# Mutating a nanobody against a Nitrosopumilus output domain-containing protein

The target is the Nitrosopumilus output domain-containing protein from a Thermoprotei archaeon, or possibly one domain of it.

Target sequence: MGLPTRARLVKEAVDEALSLFGPSVREVVYYHCEVKFGVKREEVVFRLGELMSCLEEIFSEASKVVERQILDRLSVKLKVDLKGRGLRELAEGLEELLASL

Starting nanobody, numbered sequentially rather than by an antibody scheme: DVQLQASGGGSVQAGGSLRLSCVASQNINSFLFMGWYRQVPGSQRERVALIDRIGAIYAGSVEGRFTISRDNAKNSIYLQMNNLKPEDSAVYYCRAGSKDSYWGQGTQVTVSS

All structures and binding effects here are computed, and none is measured experimentally.

Design 1. The binder takes I54R in CDR2 and K99F in CDR3, and scores far below the starting design. Originally, I54 rests against target R6 and K99 against target E89. The mutant cannot be placed reliably, so any explanation is an inference: arginine may repel target R6, while phenylalanine removes a positive charge beside a glutamate. The starting sequence remains the working design.

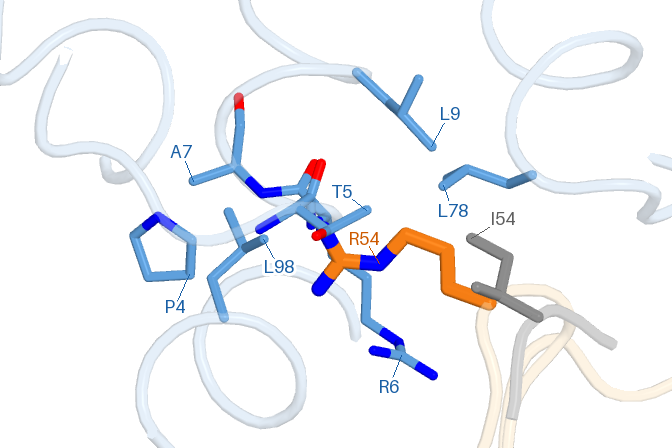
I54R is overlaid on the earlier pose near target R6, L9 and L78, with the old side chain gray, the new one orange and target residues blue. The close-ups each come from a single predicted structure, whose polar contacts are dashed; the text goes by what most predictions agree on, which may be fewer bonds.

Design 2. Together, binder mutations D52E, A56L and S98D are strongly disfavored by the calculation. D52 in CDR2 forms a salt bridge with target R6, which A56 only brushes, and S98 in CDR3 lies loosely beside target R85, E89 and G93. No dependable pose emerges. Glutamate keeps the charge but may be too long for the bridge, although the bulkier leucine or the new acid near target E89 could also be responsible.

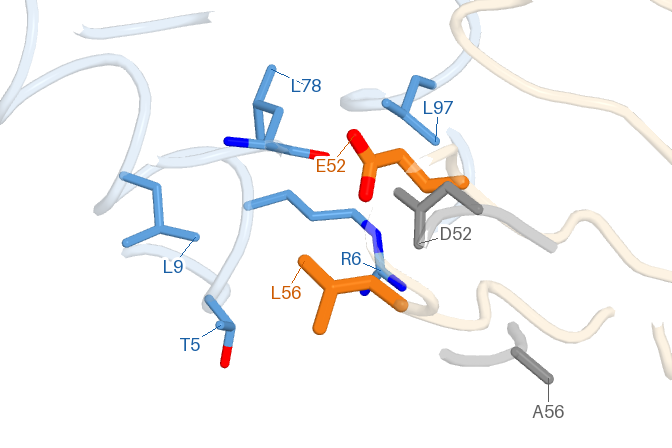
A56L and D52E are overlaid on the earlier pose near target T5, R6 and L97.

Design 3. L32M, in the binder's CDR1, is predicted to be highly deleterious. L32 sits against G93 and L94 on a target helix, where glycine's lack of a side chain allows a close approach. Methionine is also hydrophobic, yet it leaves the binding geometry uncertain. This suggests that leucine's branched shape matters, and that a longer, more flexible chain is a poor substitute.

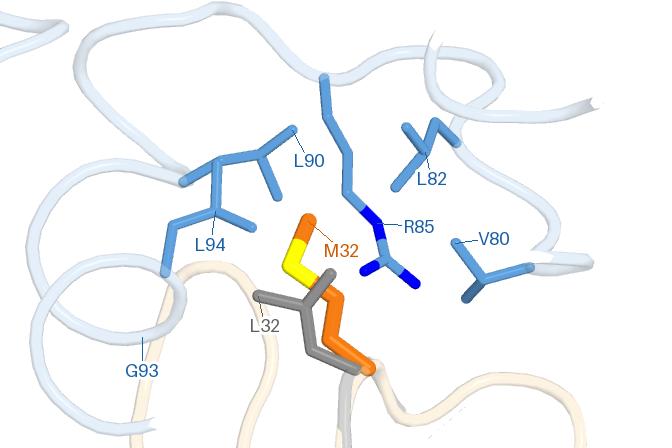
L32M is shown on the earlier pose among target L90, G93 and L94.

Design 4. Combining L32S, D52Y and K99H in the binder is predicted to destabilize the complex greatly. The original residues touch target G93 and L94, R6, and E89, respectively, and their replacements have no trustworthy placement. Serine offers little nonpolar surface and tyrosine cannot form a salt bridge, so two contacts may fail at once.

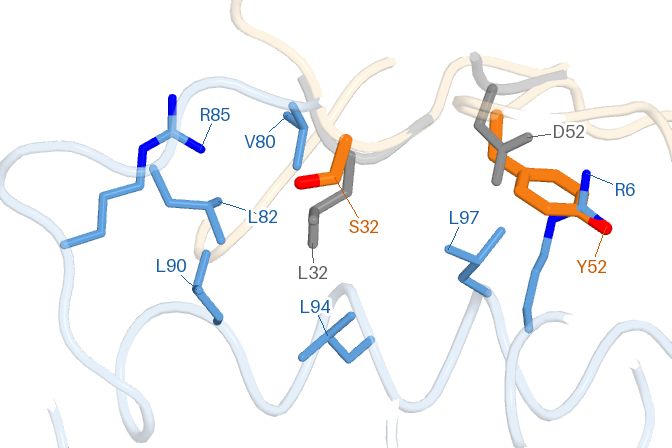
L32S and D52Y appear on the earlier pose with target R6, L90 and L94.

Design 5. With S30P, L50D and R95K, the binder scores far below the working design. S30 in CDR1 makes a backbone hydrogen bond to target R85, L50 in CDR2 grazes target E96 and S100, and R95 in CDR3 forms a salt bridge with that same E96. The new contacts are unresolved. Proline could distort the loop, aspartate could repel target E96, and lysine may not reproduce arginine's reach.

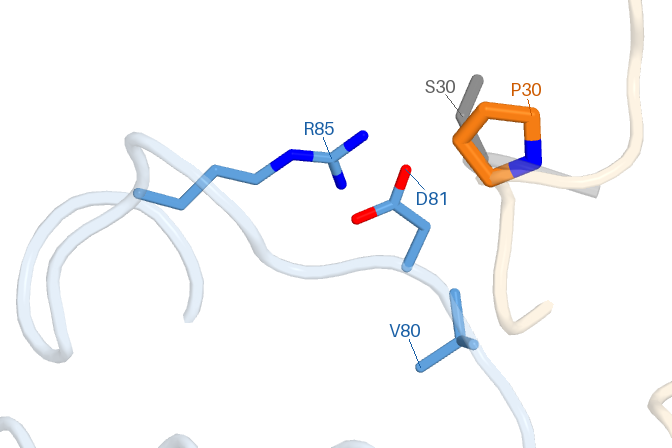
S30P is overlaid on the earlier pose beside target V80, D81 and R85.

Design 6. Binder mutations N29I, S30A and A56D are heavily disfavored as a set. Beforehand, N29 lightly touches target V80 and D81, S30 bonds through backbone to target R85, and A56 skims target R6. Alanine should be able to keep a backbone bond, and the mutant has no reliable pose, so these contacts do not explain the size of the drop.

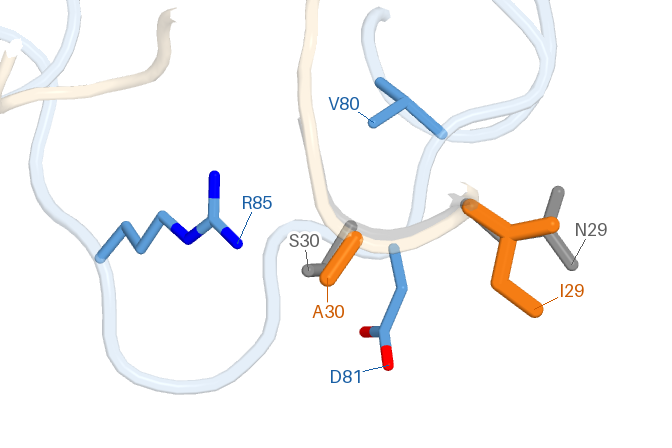
S30A and N29I are shown on the earlier pose near target V80, D81 and R85.

Design 7. The binder pair S30Q and D52R is predicted to be severely deleterious. No clear arrangement of the complex results. Replacing D52 with arginine turns an attraction to target R6 into a likely repulsion, which is a plausible cause. A contribution from the glutamine near target R85 cannot be excluded.

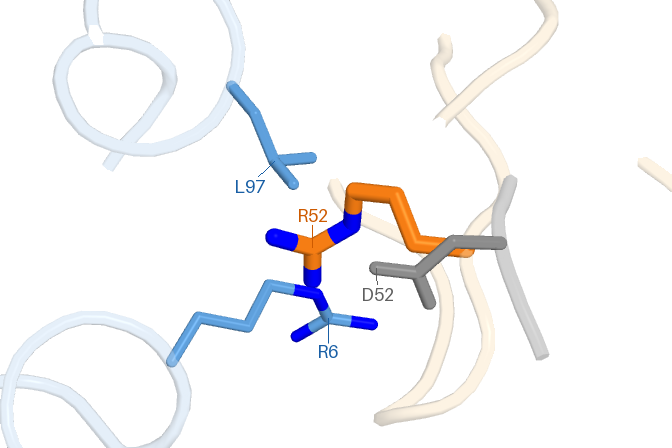
D52R appears on the earlier pose with target R6 and L97.

Design 8. On its own, binder D52I scores far below the working design. Isoleucine puts a branched hydrocarbon where aspartate pairs with target R6, and the binder's position becomes uncertain. Because nothing else changes, this is direct evidence that position 52 matters in the calculation, probably through its salt bridge.

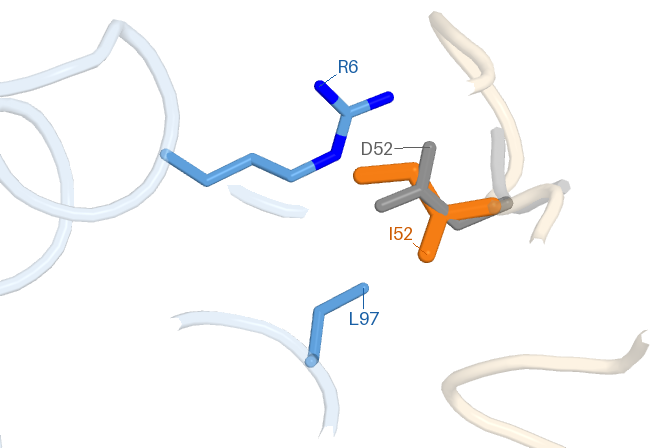
D52I is overlaid on the earlier pose beside target R6 and L97.

Design 9. R53L, in the binder's CDR2, is predicted to destabilize the complex substantially. R53 lies against target K79, so removing one of two neighboring positive charges might seem helpful, but the mutant has no well-defined pose. Arginine also offers a long chain for packing and several hydrogen-bond donors, and leucine may lack the reach or polarity needed here.

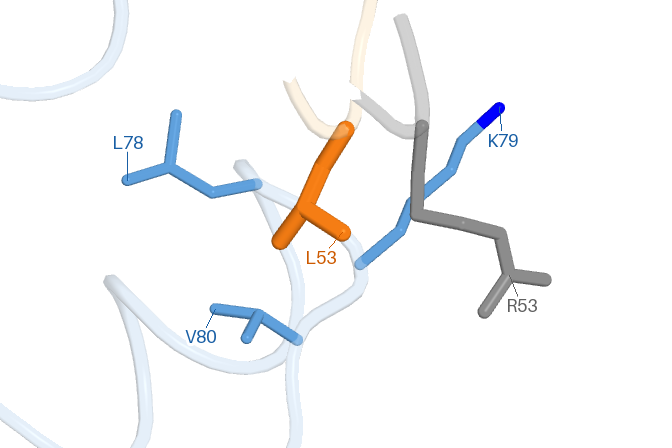
R53L is shown on the earlier pose next to target L78, K79 and V80.

Design 10. The binder receives L32I, F33L and R53Y, a combination the calculation strongly disfavors. F33 covers target G93, E96 and L97, extending the helix contact made by binder L32, while R53 meets target K79. The new side chains cannot be located reliably. Shifted branching and a lost aromatic ring may spoil the fit to the helix, but their effects cannot be separated from that of the tyrosine.

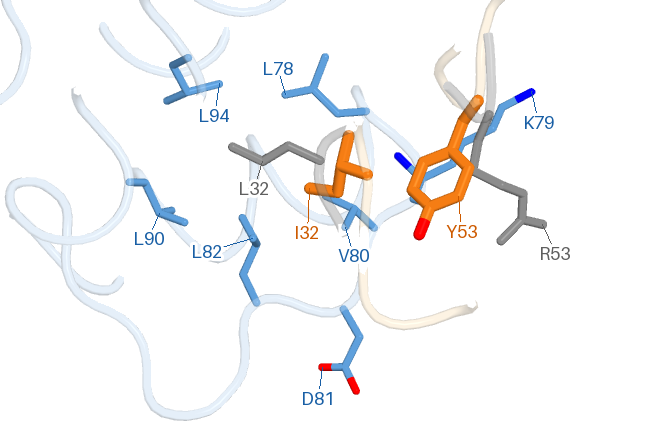
L32I and R53Y appear on the earlier pose with target K79, L90 and L94.

Design 11. The binder receives I54L and K99S, and scores above the working design. L54 keeps isoleucine's contact with target R6 and also reaches target K79, perhaps because leucine branches farther from the backbone. S99 still touches target E89, so that contact does not require a positive charge. Neither mutation is tested alone, and both pass into the new working design.

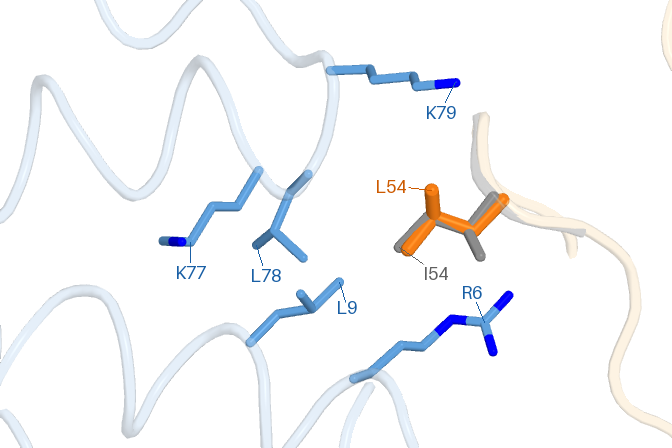
I54L is shown with target R6, L78 and K79.

Design 12. F33L, D52Q and R53W in the binder are predicted to be very deleterious. In the working design, F33 covers the target helix, D52 pairs with target R6, and R53 hydrogen-bonds to the backbone of target K79. The mutant docks differently: L33 meets target E92, Q52 only skims the helix, and W53 lies among target V10, L48, L78, L90 and L94, bonding to the L90 backbone. These contacts apparently do not make up for the lost arrangement.

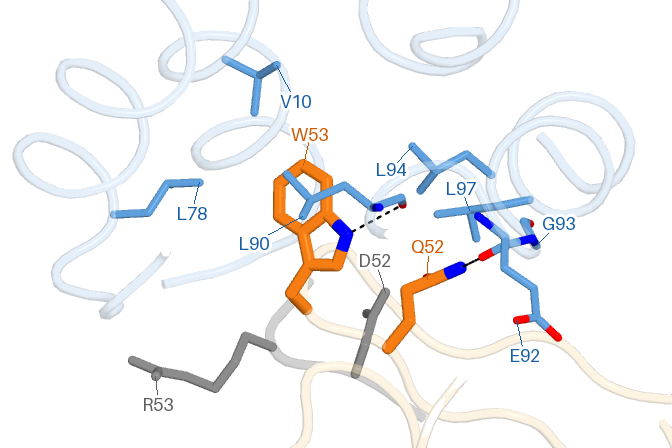
R53W and D52Q are shown near target V10, L78, L90 and L94, with the old binder overlaid on the new pose.

Design 13. G97F, in the binder's CDR3, is predicted to stabilize the complex. Glycine makes no consistent target contact, whereas the phenylalanine ring lies against target L90, E92 and G93, probably covering helix surface that was unused. Binder L32 and L50 also gain contact with target L97, although a backbone hydrogen bond between binder N29 and target D81 is lost. G97F joins I54L and K99S in the working design.

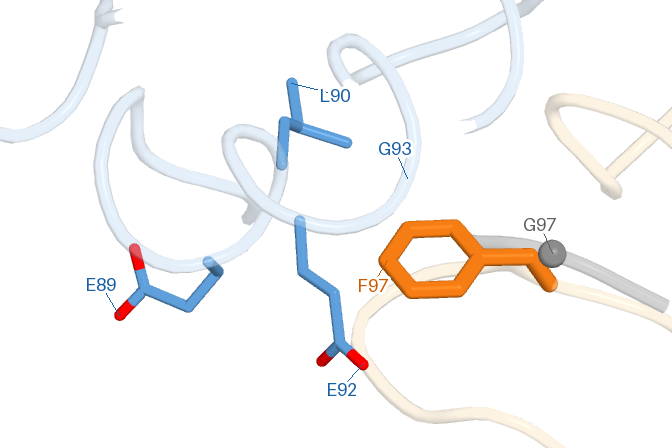
G97F is shown beside target E89, L90, E92 and G93.

Design 14. With L54R and F97R, the binder scores far below the working design. The pose changes: R54 touches target G2 in place of R6 and K79, and R97 exchanges the ring's packing for a salt bridge with target E96. A new salt bridge therefore does not guarantee a predicted gain. Both designs with arginine at binder position 54 fare poorly, consistent with repulsion from target R6, though each carries another mutation.

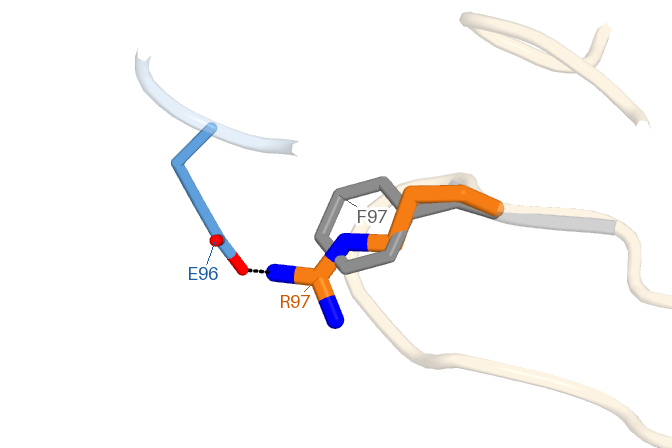
F97R is shown with target E96, with the old binder overlaid on the new pose.

Design 15. Y58V, in the binder's CDR2, is predicted to be neutral. Tyrosine and valine both make only glancing contact with target L101. Tolerance of such a change in size suggests that this side chain contributes little to the interface. The working design keeps Y58.

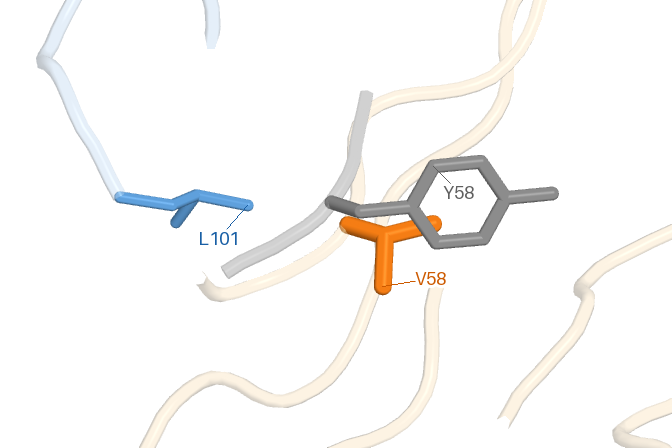
Y58V is shown next to target L101.

Design 16. Binder mutations F33V, D52Q and F97L are strongly disfavored by the calculation. They remove two rings that lie around target G93 and neutralize the partner of target R6, and no convincing pose remains. The smaller side chains probably cover less of the helix, and glutamine can hydrogen-bond but cannot form a salt bridge. Each mutation's share is unknown.

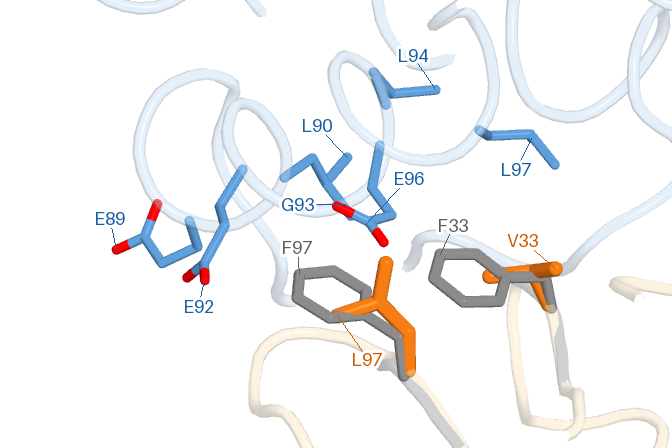
F97L and F33V appear on the earlier pose with target E92, G93, E96 and L97.

Design 17. Introducing F31W, F33N and F97L into the binder is predicted to destabilize the complex greatly. F31 only grazes target V80, whereas F33 and F97 sit on the helix. The placement is again uncertain, this time with binder D52 intact. That points toward the two lost rings, although the larger tryptophan might also disturb CDR1.

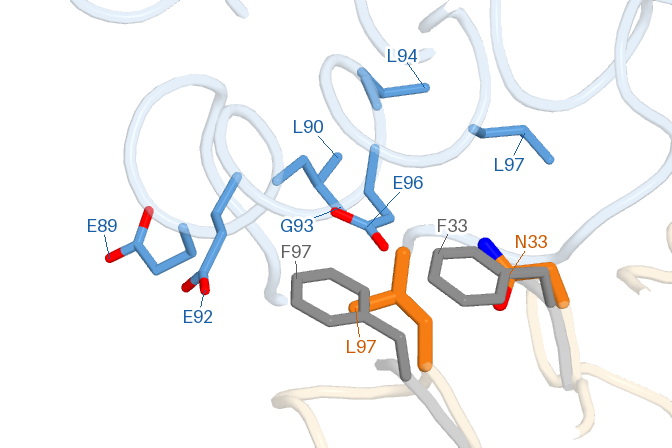
F97L and F33N are overlaid on the earlier pose near target L90, G93 and L97.

Design 18. S30R, in the binder's CDR1, scores about level with the working design. Arginine preserves serine's backbone hydrogen bond to target R85 and adds no other contact. A bond made by the main chain can survive a very different side chain, which may explain the tolerance. The mutation is not carried forward from this design.

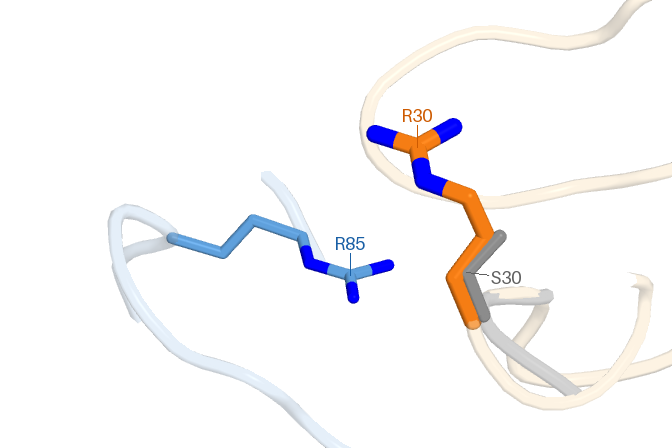
S30R is shown beside target R85.

Design 19. Together, binder S30R, I57S and D100G are predicted to be beneficial. R30 keeps the backbone bond to target R85 and, despite lying near that like charge, adds a salt bridge with target D81 and a hydrogen bond to the backbone of target K83. In CDR2, S57 gives up isoleucine's contact with target R6, still touches target L101 and bonds to the backbone of target S100. Binder position 100 has no consistent contact before or after. Elsewhere, binder N29 regains its backbone bond with target D81, L32 trades target L97 for L90, L50 reaches target L101, and R47 loses contact with target E96. Since S30R alone is neutral, the gain appears to need at least one of the other mutations. All three enter the working design.

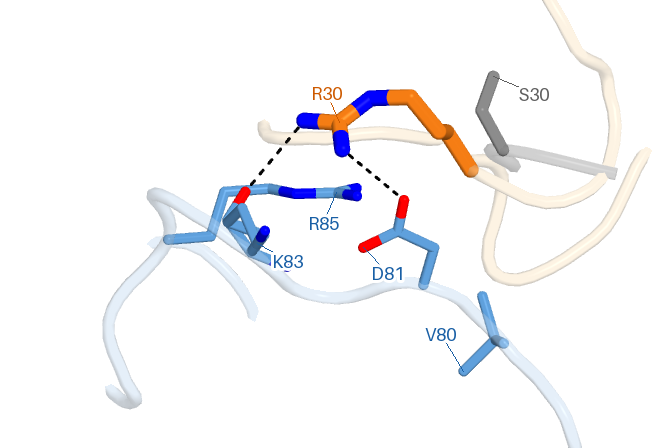
S30R is shown with target V80, D81, K83 and R85.

Design 19 is the best overall and scores far above the start. It carries S30R, I54L, I57S, G97F, K99S and D100G, and its interface is predicted with confidence.

Final sequence: DVQLQASGGGSVQAGGSLRLSCVASQNINRFLFMGWYRQVPGSQRERVALIDRLGASYAGSVEGRFTISRDNAKNSIYLQMNNLKPEDSAVYYCRAFSSGSYWGQGTQVTVSS

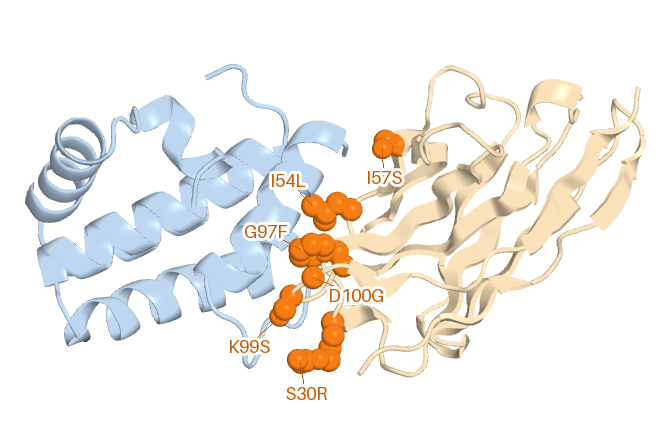
The whole final complex is shown with the target pale blue, the binder pale orange and the side chains that differ from the start as orange spheres.

The predictions favor a binder that covers the target helix around G93 with well-fitted hydrophobic side chains: leucine at binder position 32 and phenylalanine at 33 and 97. Single mutations support L32 and F97, while the case for F33 rests on its contacts and on combined mutations. In CDR2, the favored residues are aspartate at 52 to pair with target R6, arginine at 53 to reach the backbone of target K79, and leucine at 54 to touch both.

Polar contacts surround this core. Binder Y37 and R95 engage target E96, binder R47 and S57 bond to target S100, and binder N29, R30 and S98 meet the target loop from D81 to R85. Arginine at binder position 30 is favored only in combination, and position 58 tolerates valine.

The calculations argue against methionine at binder position 32, isoleucine at 52 and leucine at 53. Combined mutations also caution against other replacements for D52, arginine at 54, and loss of the rings at 33 and 97. Even a conservative mutation can be strongly disfavored here, so side-chain shape deserves as much attention as charge and hydrophobicity.